User: The target is the DUF3077 domain-containing protein from Pseudomonas: MPLAPLDEQLRTTLHDASLNNQVACITLVSAAQKIDDEELCEALFRTVAILRSDAERLAALAREASRGRIRRKP

The starting antibody Fv, numbered sequentially along each chain, is: VH: QVQLVQSGAEVKKPGASVKVSCKVSGYTISSAAIHWVRQAPGKGLEWMGGFNFYIGKIIYAQKFQGRVTMTEDTSTDTAYMELSSLRSEDTAVYYCATLGFGSVRRTSSYPWGQGTLVTVSS VL: QSVVTQPPSVSAAPGQKVTISCSGSSSNTRSFSASWYQQLPGTAPKLLIYDNNKRPSGIPDRFSGSKSGTSATLGITGLQTGDEADYYCGTHDLKSLIIVFGGGTKLTVL

The two are predicted to dock like this:
């Protein structure tokens, strides 16, 4: 079922933010694997874990928006 | 509450393949980060591979690279592990599990499946 | 092949404290995350400790974990007869992303 324009904008915004976090994680893991600084490596992996968790939550919100369970006020 | 429920025991001949299923309930499989771990009779735990939370991809243990395939079906929330070219040394209980690596989630349930005995004998 | 070492067994009396060590020998082991699992006889393993020292919900605080250098430690205080089980550490190497389990430790409560 098609969403109203503002609700579709909400859905795509949440979805795109989720994907942006996932792309960032790929880059940060690659960097962490290539550096010798163990403390920085561990800090990068902690950041990745946060971004992965946020990506999962944003994707869940996008799915709720696609079901009409989260709406934007016109 | 999250649960992992596996398919039943299997008896296979050497050279065959086995495919074990793991149904995730309580939340979506994409949130579970499923790993596969086996335990031969009287032996310890051996990691076979799984969904690495950090990179969002399945990674295999080197020992099983080339004969194991792990897949996930998001429409049924079911994970699968298929092991080919079975040998008697592959006789083990196979677990699907959430291992608690790399997550900052406040949810605190990291269950294991009940295990699936795979017996390889002639 | 595992390069993660645990003592094969430990024992202590009810009410006492025990520690179980988990030592890696990989050339890059300082960059790892440790977890601990309890396997009661005839059952699937259960997560006790993740991310070195965190407890999932439902695990009592008499179970604790720590990590120092290339090793990790599980501590159990106030031992109960129900704690008699096999205990495994798992290590997640942050560089290679490979997970390795230790060989396991059988805890006997005398």
């Amino acid at each position: 079922m098609p969403l109203a324009p503002l609700d579709e904008q909400l859905r795509t915004t949440l979805h795109d933010a989720s994907l942006n976090n996932q792309v960032a994680c790929i880059t940060l893991v690659s960097a962490a694997q290539k550096i010798d600084d163990e403390e920085l490596c561990e800090a990068l992996f902690r950041t990745v874990a946060i971004l992965r968790s946020d990506a999962e939550r944003l994707a869940a919100l996008a799915r709720e928006a696609s079901r009409g369970r989260i709406r934007r006020k016109p | 509450q999250v649960q992992l429920v596996q398919s039943g025991a299997e008896v296979k001949k050497p050279g065959a393949s086995v495919k074990v299923s793991c149904k995730v309930s309580g939340y979506t499989i994409s949130s579970a980060a499923i790993h596969w771990v086996r335990q031969a009779p009287g032996k310890g735990l051996e990691w076979m591979g799984g969904f690495n939370f950090y990179i969002g991809k399945i990674i295999y243990a080197q020992k099983f690279q080339g004969r194991v395939t792990m897949t996930e079906d998001t429409s049924t929330d079911t994970a699968y592990m298929e092991l080919s070219s079975l040998r008697s040394e592959d006789t083990a209980v196979y677990y699907c599990a959430t291992l608690g690596f790399g997550s900052v989630r406040r949810t605190s349930s990291y269950p294991w499946g009940q295990g699936t005995l795979v017996t390889v004998s002639s | 092949q595992s390069v993660v070492t645990q003592p094969p067994s430990v024992s202590a009396a009810p009410g006492q404290k025990v520690t179980i060590s988990c030592s890696g020998s990989s050339s890059n082991t300082r960059s790892f995350s440790a977890s601990w699992y309890q396997q009661l006889p005839g059952t699937a393993p259960k997560l006790l400790i993740y991310d070195n020292n965190k407890r999932p919900s439902g695990i009592p605080d008499r179970f604790s974990g720590s990590k120092s250098g290339t090793s990790a430690t599980l501590g159990i205080t106030g031992l109960q007869t129900g704690d008699e089980a096999d205990y495994y550490c798992g290590t997640h190497d942050l560089k290679s992303l490979i997970i390795v389990f230790g060989g396991g430790t059988k805890l006997t409560v005398l």

Expert: All structures and binding changes here come from a model's predictions for each variant, not from measurements.

User: What do heavy-chain Y54R and light-chain S31H do?

Expert: This design is predicted to bind more weakly than the start. CDR-H2 trades an aromatic ring for a positive charge, and CDR-L1 gains bulk. Neither antibody is placed reliably on the target, so contacts cannot explain the drop.

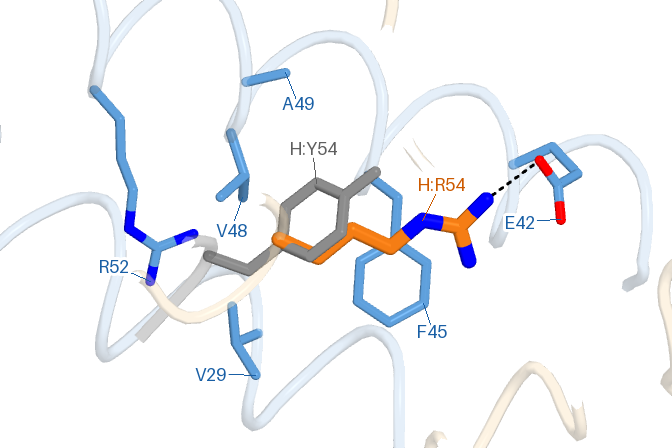
Heavy-chain Y54R, with the old side chain gray, the new one orange, and target residues including Phe45, Val48 and Arg52 blue. Here and below, any dashes link polar atoms that lie close in one sampled model; the description keeps to bonds found in a majority of the models.

User: What about heavy-chain Y54V and V104M?

Expert: Predicted binding is reduced. Both new side chains are hydrophobic, smaller in CDR-H2 and longer in CDR-H3, but where they meet the target is uncertain.

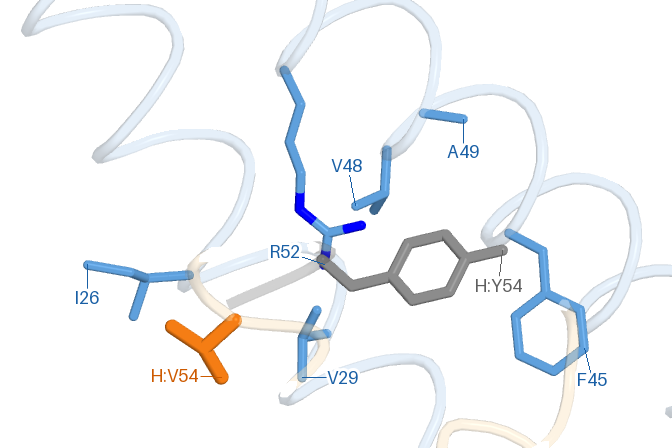
Heavy-chain Y54V with target Val29, Phe45 and Val48.

User: And heavy-chain S31L, G56K and G102R?

Expert: They are expected to reduce affinity. All three heavy-chain loops gain bulk, and losing the glycines may restrict the backbone, though no dependable pose supports that idea.

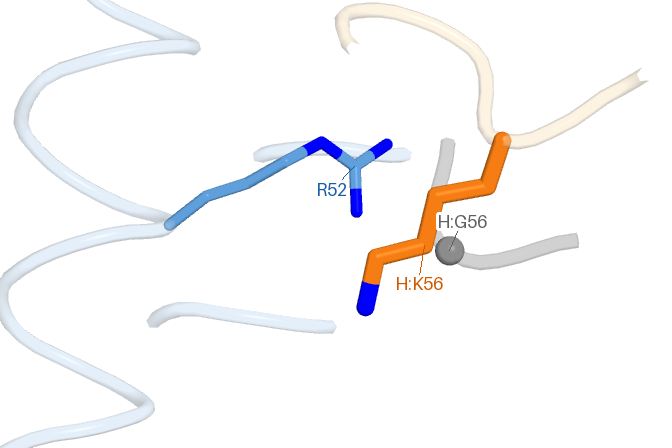
Heavy-chain G56K with target Arg52.

User: How does heavy-chain S31V with Y54G fare?

Expert: It is less likely to bind, by the model. Every design replacing heavy-chain Tyr54 has lost ground, which suggests the ring is useful, although each carries another swap too.

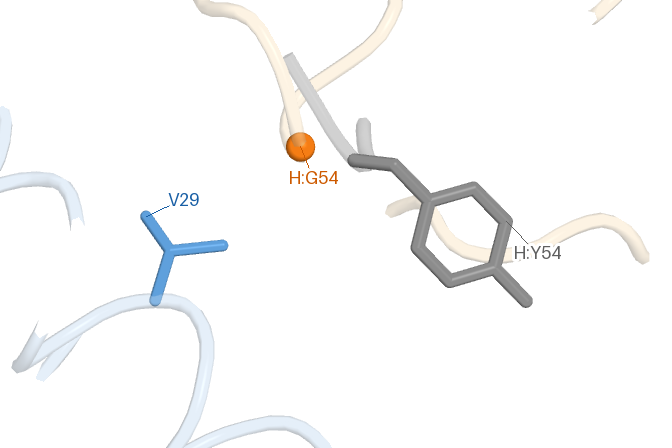
Heavy-chain Y54G with target Val29, the old binder laid onto the new pose.

User: What happens with heavy-chain F53P and R106K?

Expert: The pair is predicted to diminish binding. Lysine keeps the CDR-H3 charge, while proline removes a ring and constrains CDR-H2. Proline is the harsher change, but its effect is not isolated.

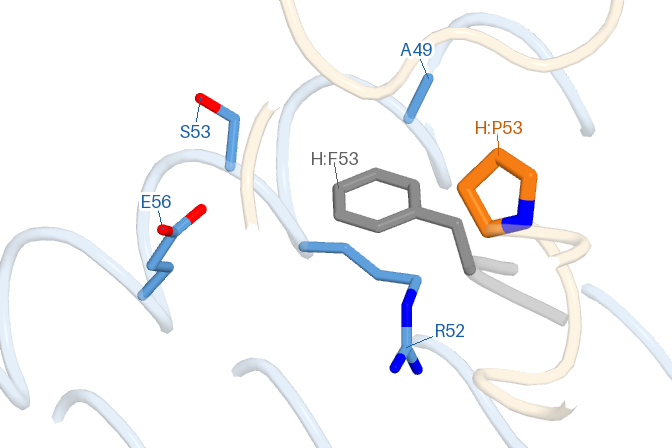
Heavy-chain F53P with target Ala49, Arg52 and Ser53.

User: And light-chain N28S with N52Y?

Expert: Predicted binding is essentially unchanged. A smaller polar residue in CDR-L1 and an aromatic one in CDR-L2 leave the docking unresolved, and neither is kept.

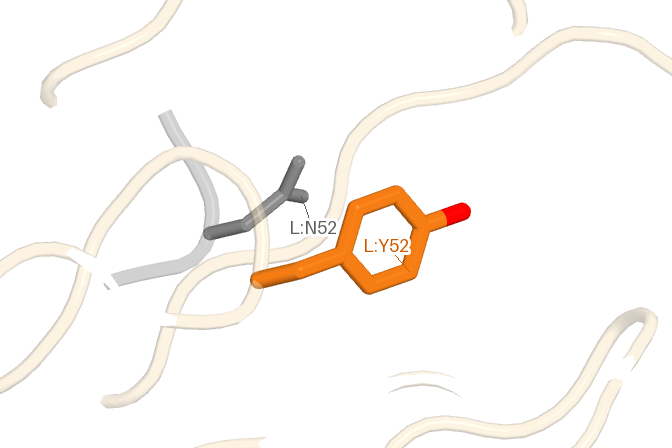
Light-chain N52Y, with no target residue close enough to draw.

User: What about heavy-chain S30A and light-chain S31E?

Expert: The design is predicted to bind more weakly. CDR-H1 loses a hydroxyl and CDR-L1 gains a negative charge, with no trustworthy contacts to show which matters.

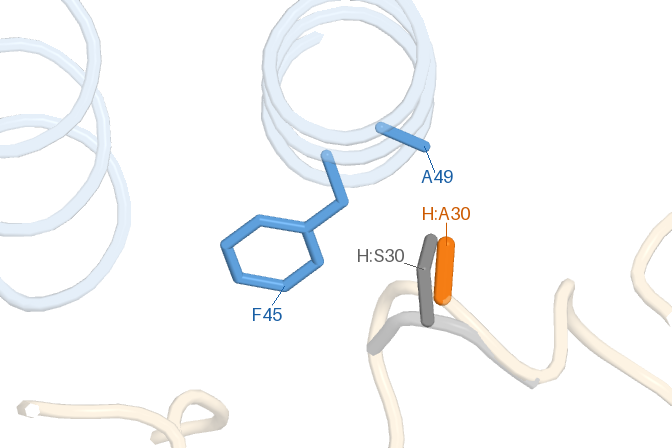
Heavy-chain S30A with target Phe45 and Ala49, the old binder laid onto the new pose.

User: How about heavy-chain G102N and R106Y?

Expert: Expected affinity stays about level. CDR-H3 gives up a glycine and a positive charge without settling the pose, so the start remains the running best.

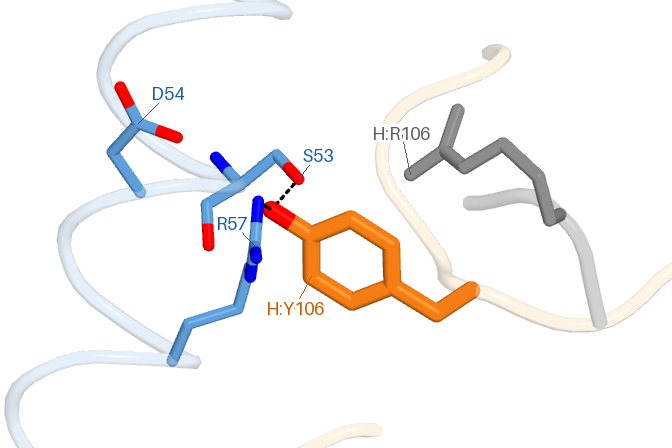
Heavy-chain R106Y with target Ser53, Asp54 and Arg57.

User: What do heavy-chain S30T and S108N do with light-chain N52H?

Expert: They are predicted to boost binding, and this design becomes the running best. A credible pose emerges, in which heavy-chain Thr30 hydrogen-bonds to target Glu56, its hydroxyl suiting the carboxylate. Light-chain His52 grazes target Glu42, while heavy-chain Asn108 in CDR-H3 makes no lasting contact. No single swap can take the credit.

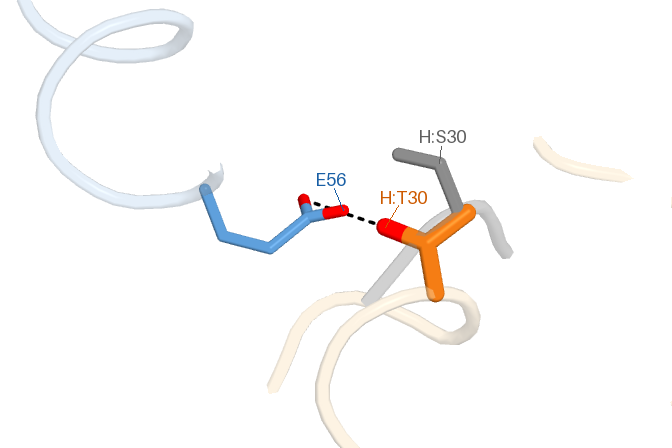
Heavy-chain S30T with target Glu56.

User: From there, what about light-chain S31N, L94P and L97F?

Expert: Predicted binding is sharply reduced, and the pose becomes uncertain. In the running best, light-chain Ser31 rests against target Cys41. In CDR-L3, Leu94 lies against target Glu42 and Phe45, and Leu97 also meets Phe45. Leucines suit that aromatic surface, so proline may distort the loop, and the larger replacements may crowd the fit.

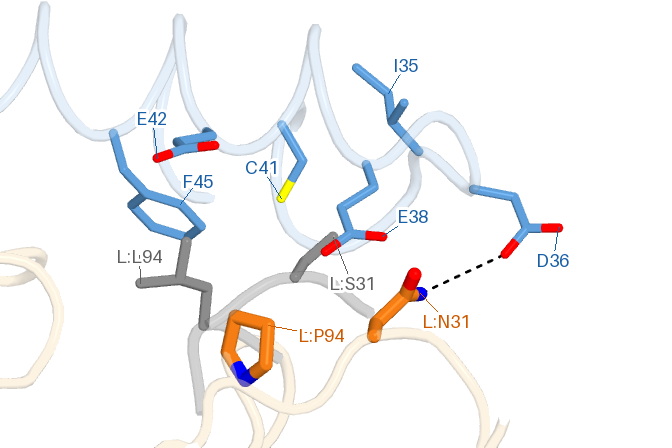
Light-chain L94P and S31N with target Cys41, Glu42 and Phe45.

User: And heavy-chain F53M with light-chain L97V?

Expert: This design is far less likely to bind, by the model, and has no reliable placement. Before the swaps, heavy-chain Phe53 covers target Ala49, Arg52 and Ser53, with a backbone hydrogen bond to Arg52, and light-chain Leu97 reaches target Phe45. Both replacements remain hydrophobic, so shape and reach probably matter at one or both sites.

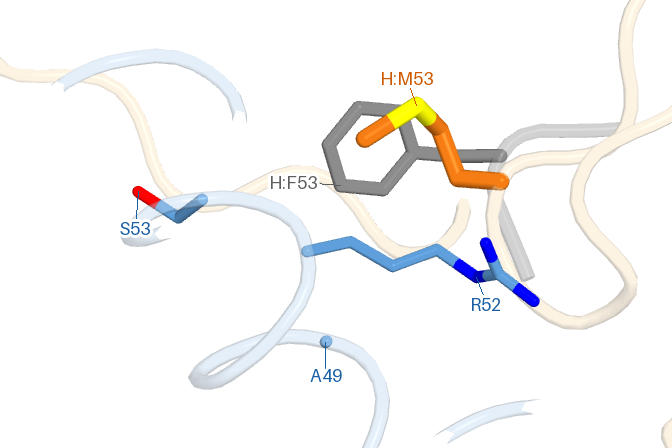
Heavy-chain F53M with target Ala49, Arg52 and Ser53.

User: What about heavy-chain T30R and I55D plus light-chain K95W?

Expert: They are expected to reduce affinity, and the docking is again unclear. Arginine replaces the heavy-chain threonine bonded to target Glu56, and aspartate puts a charge where heavy-chain Ile55 meets the target's hydrophobic Val29. Light-chain Lys95 in CDR-L3 hydrogen-bonds to the target backbone at Ala32, Gln33 and Ile35, an arrangement tryptophan is unlikely to reproduce. Any of these could contribute.

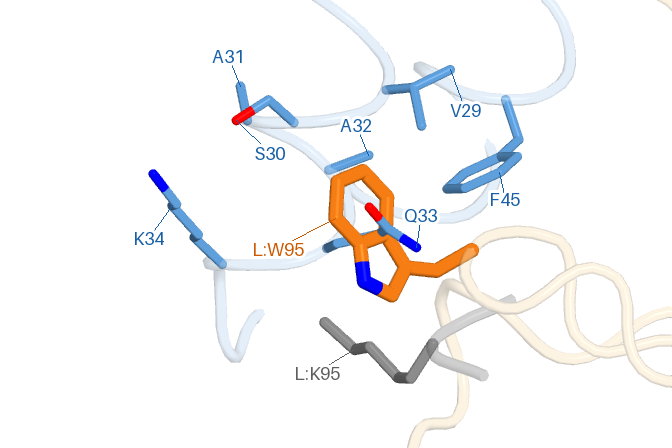
Light-chain K95W laid onto the earlier design's pose, with target Ala32, Gln33 and Lys34.

User: How do heavy-chain G56K and light-chain S31N fare?

Expert: The design is predicted to bind much more weakly, with no settled pose. Heavy-chain Gly56 sits at the edge of target Arg52, where lysine could bring charge repulsion. Asparagine may fit poorly where light-chain Ser31 meets target Cys41. Both swaps appear in earlier setbacks, but never alone.

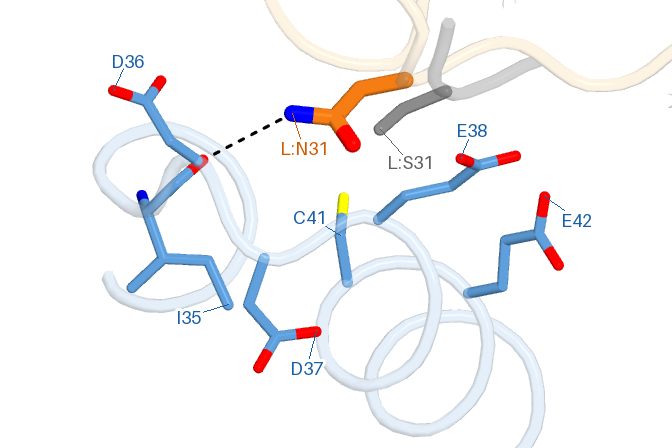
Light-chain S31N with target Glu38, Cys41 and Glu42.

User: And heavy-chain R105N with light-chain F32Y?

Expert: Predicted binding is improved, making this the running best. The contacts do not explain why: heavy-chain position 105 in CDR-H3 has no stable target partner before or after, and either ring at light-chain position 32 in CDR-L1 only brushes target Glu42.

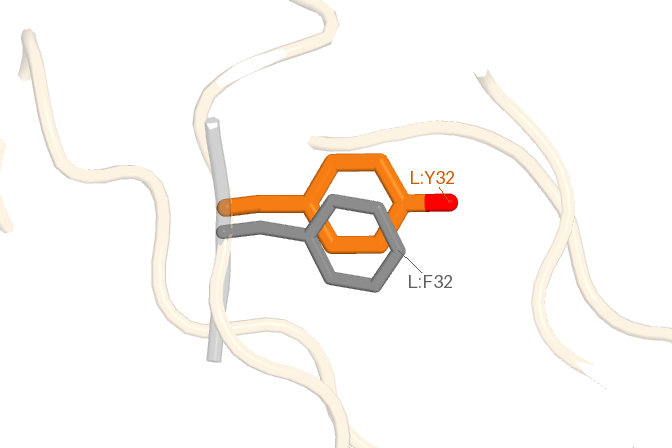
Light-chain F32Y, with no target residue near enough to show.

User: What do heavy-chain S31T and light-chain S33F do?

Expert: This design is predicted to bind more tightly, and both swaps are kept. Light-chain Ser33 in CDR-L1 has no consistent contact, whereas phenylalanine nestles against target Glu42, Phe45 and Arg46. Heavy-chain position 31 only skims target Glu56 either way. Added packing around Phe45 is the likelier cause, though the swaps are not separated.

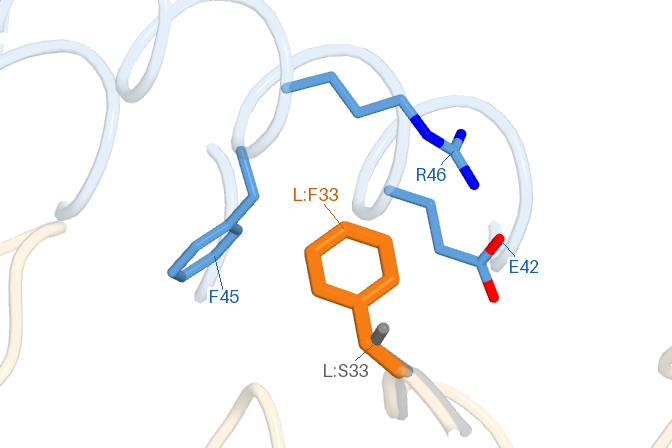
Light-chain S33F with target Glu42, Phe45 and Arg46.

User: Which design is best overall?

Expert: The latest, which is predicted to bind far more tightly than the start. It carries heavy-chain S30T, S31T, R105N and S108N with light-chain F32Y, S33F and N52H: VH: QVQLVQSGAEVKKPGASVKVSCKVSGYTITTAAIHWVRQAPGKGLEWMGGFNFYIGKIIYAQKFQGRVTMTEDTSTDTAYMELSSLRSEDTAVYYCATLGFGSVNRTNSYPWGQGTLVTVSS VL: QSVVTQPPSVSAAPGQKVTISCSGSSSNTRSYFASWYQQLPGTAPKLLIYDHNKRPSGIPDRFSGSKSGTSATLGITGLQTGDEADYYCGTHDLKSLIIVFGGGTKLTVL

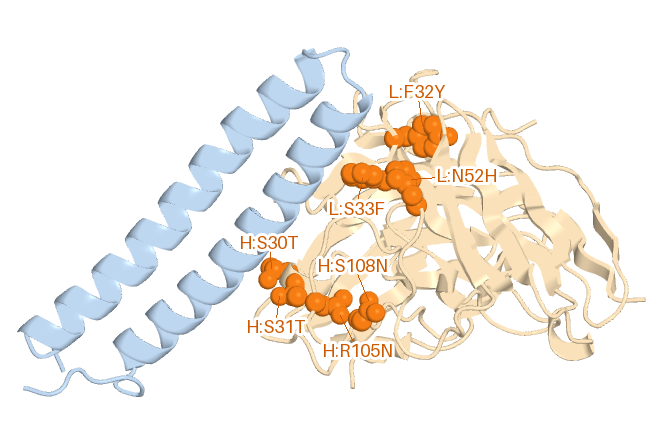
The final complex, target pale blue and binder pale orange, with side chains that differ from the start as orange spheres.

User: What does this target want from a binder?

Expert: The predictions favor well-shaped hydrophobic side chains along its helical face. Light-chain Phe33, Leu94 and Leu97 and heavy-chain Tyr54 gather around target Phe45, while heavy-chain Phe53 and Val104 cover target Ala49 and Ser53.

They also favor complementary polar partners around that patch. Light-chain Arg30, Asp51 and framework Lys67 form salt bridges with target Glu38, Arg46 and Glu42, respectively, though no swap tests them. Light-chain His52 hydrogen-bonds to target Glu42, and light-chain Lys95 holds the target backbone around Gln33.

Judging from combined swaps, the predictions disfavor removing the rings at heavy-chain 53 and 54, adding charge at heavy-chain 55 or 56, enlarging light-chain Ser31, and replacing light-chain Leu94, Lys95 or Leu97.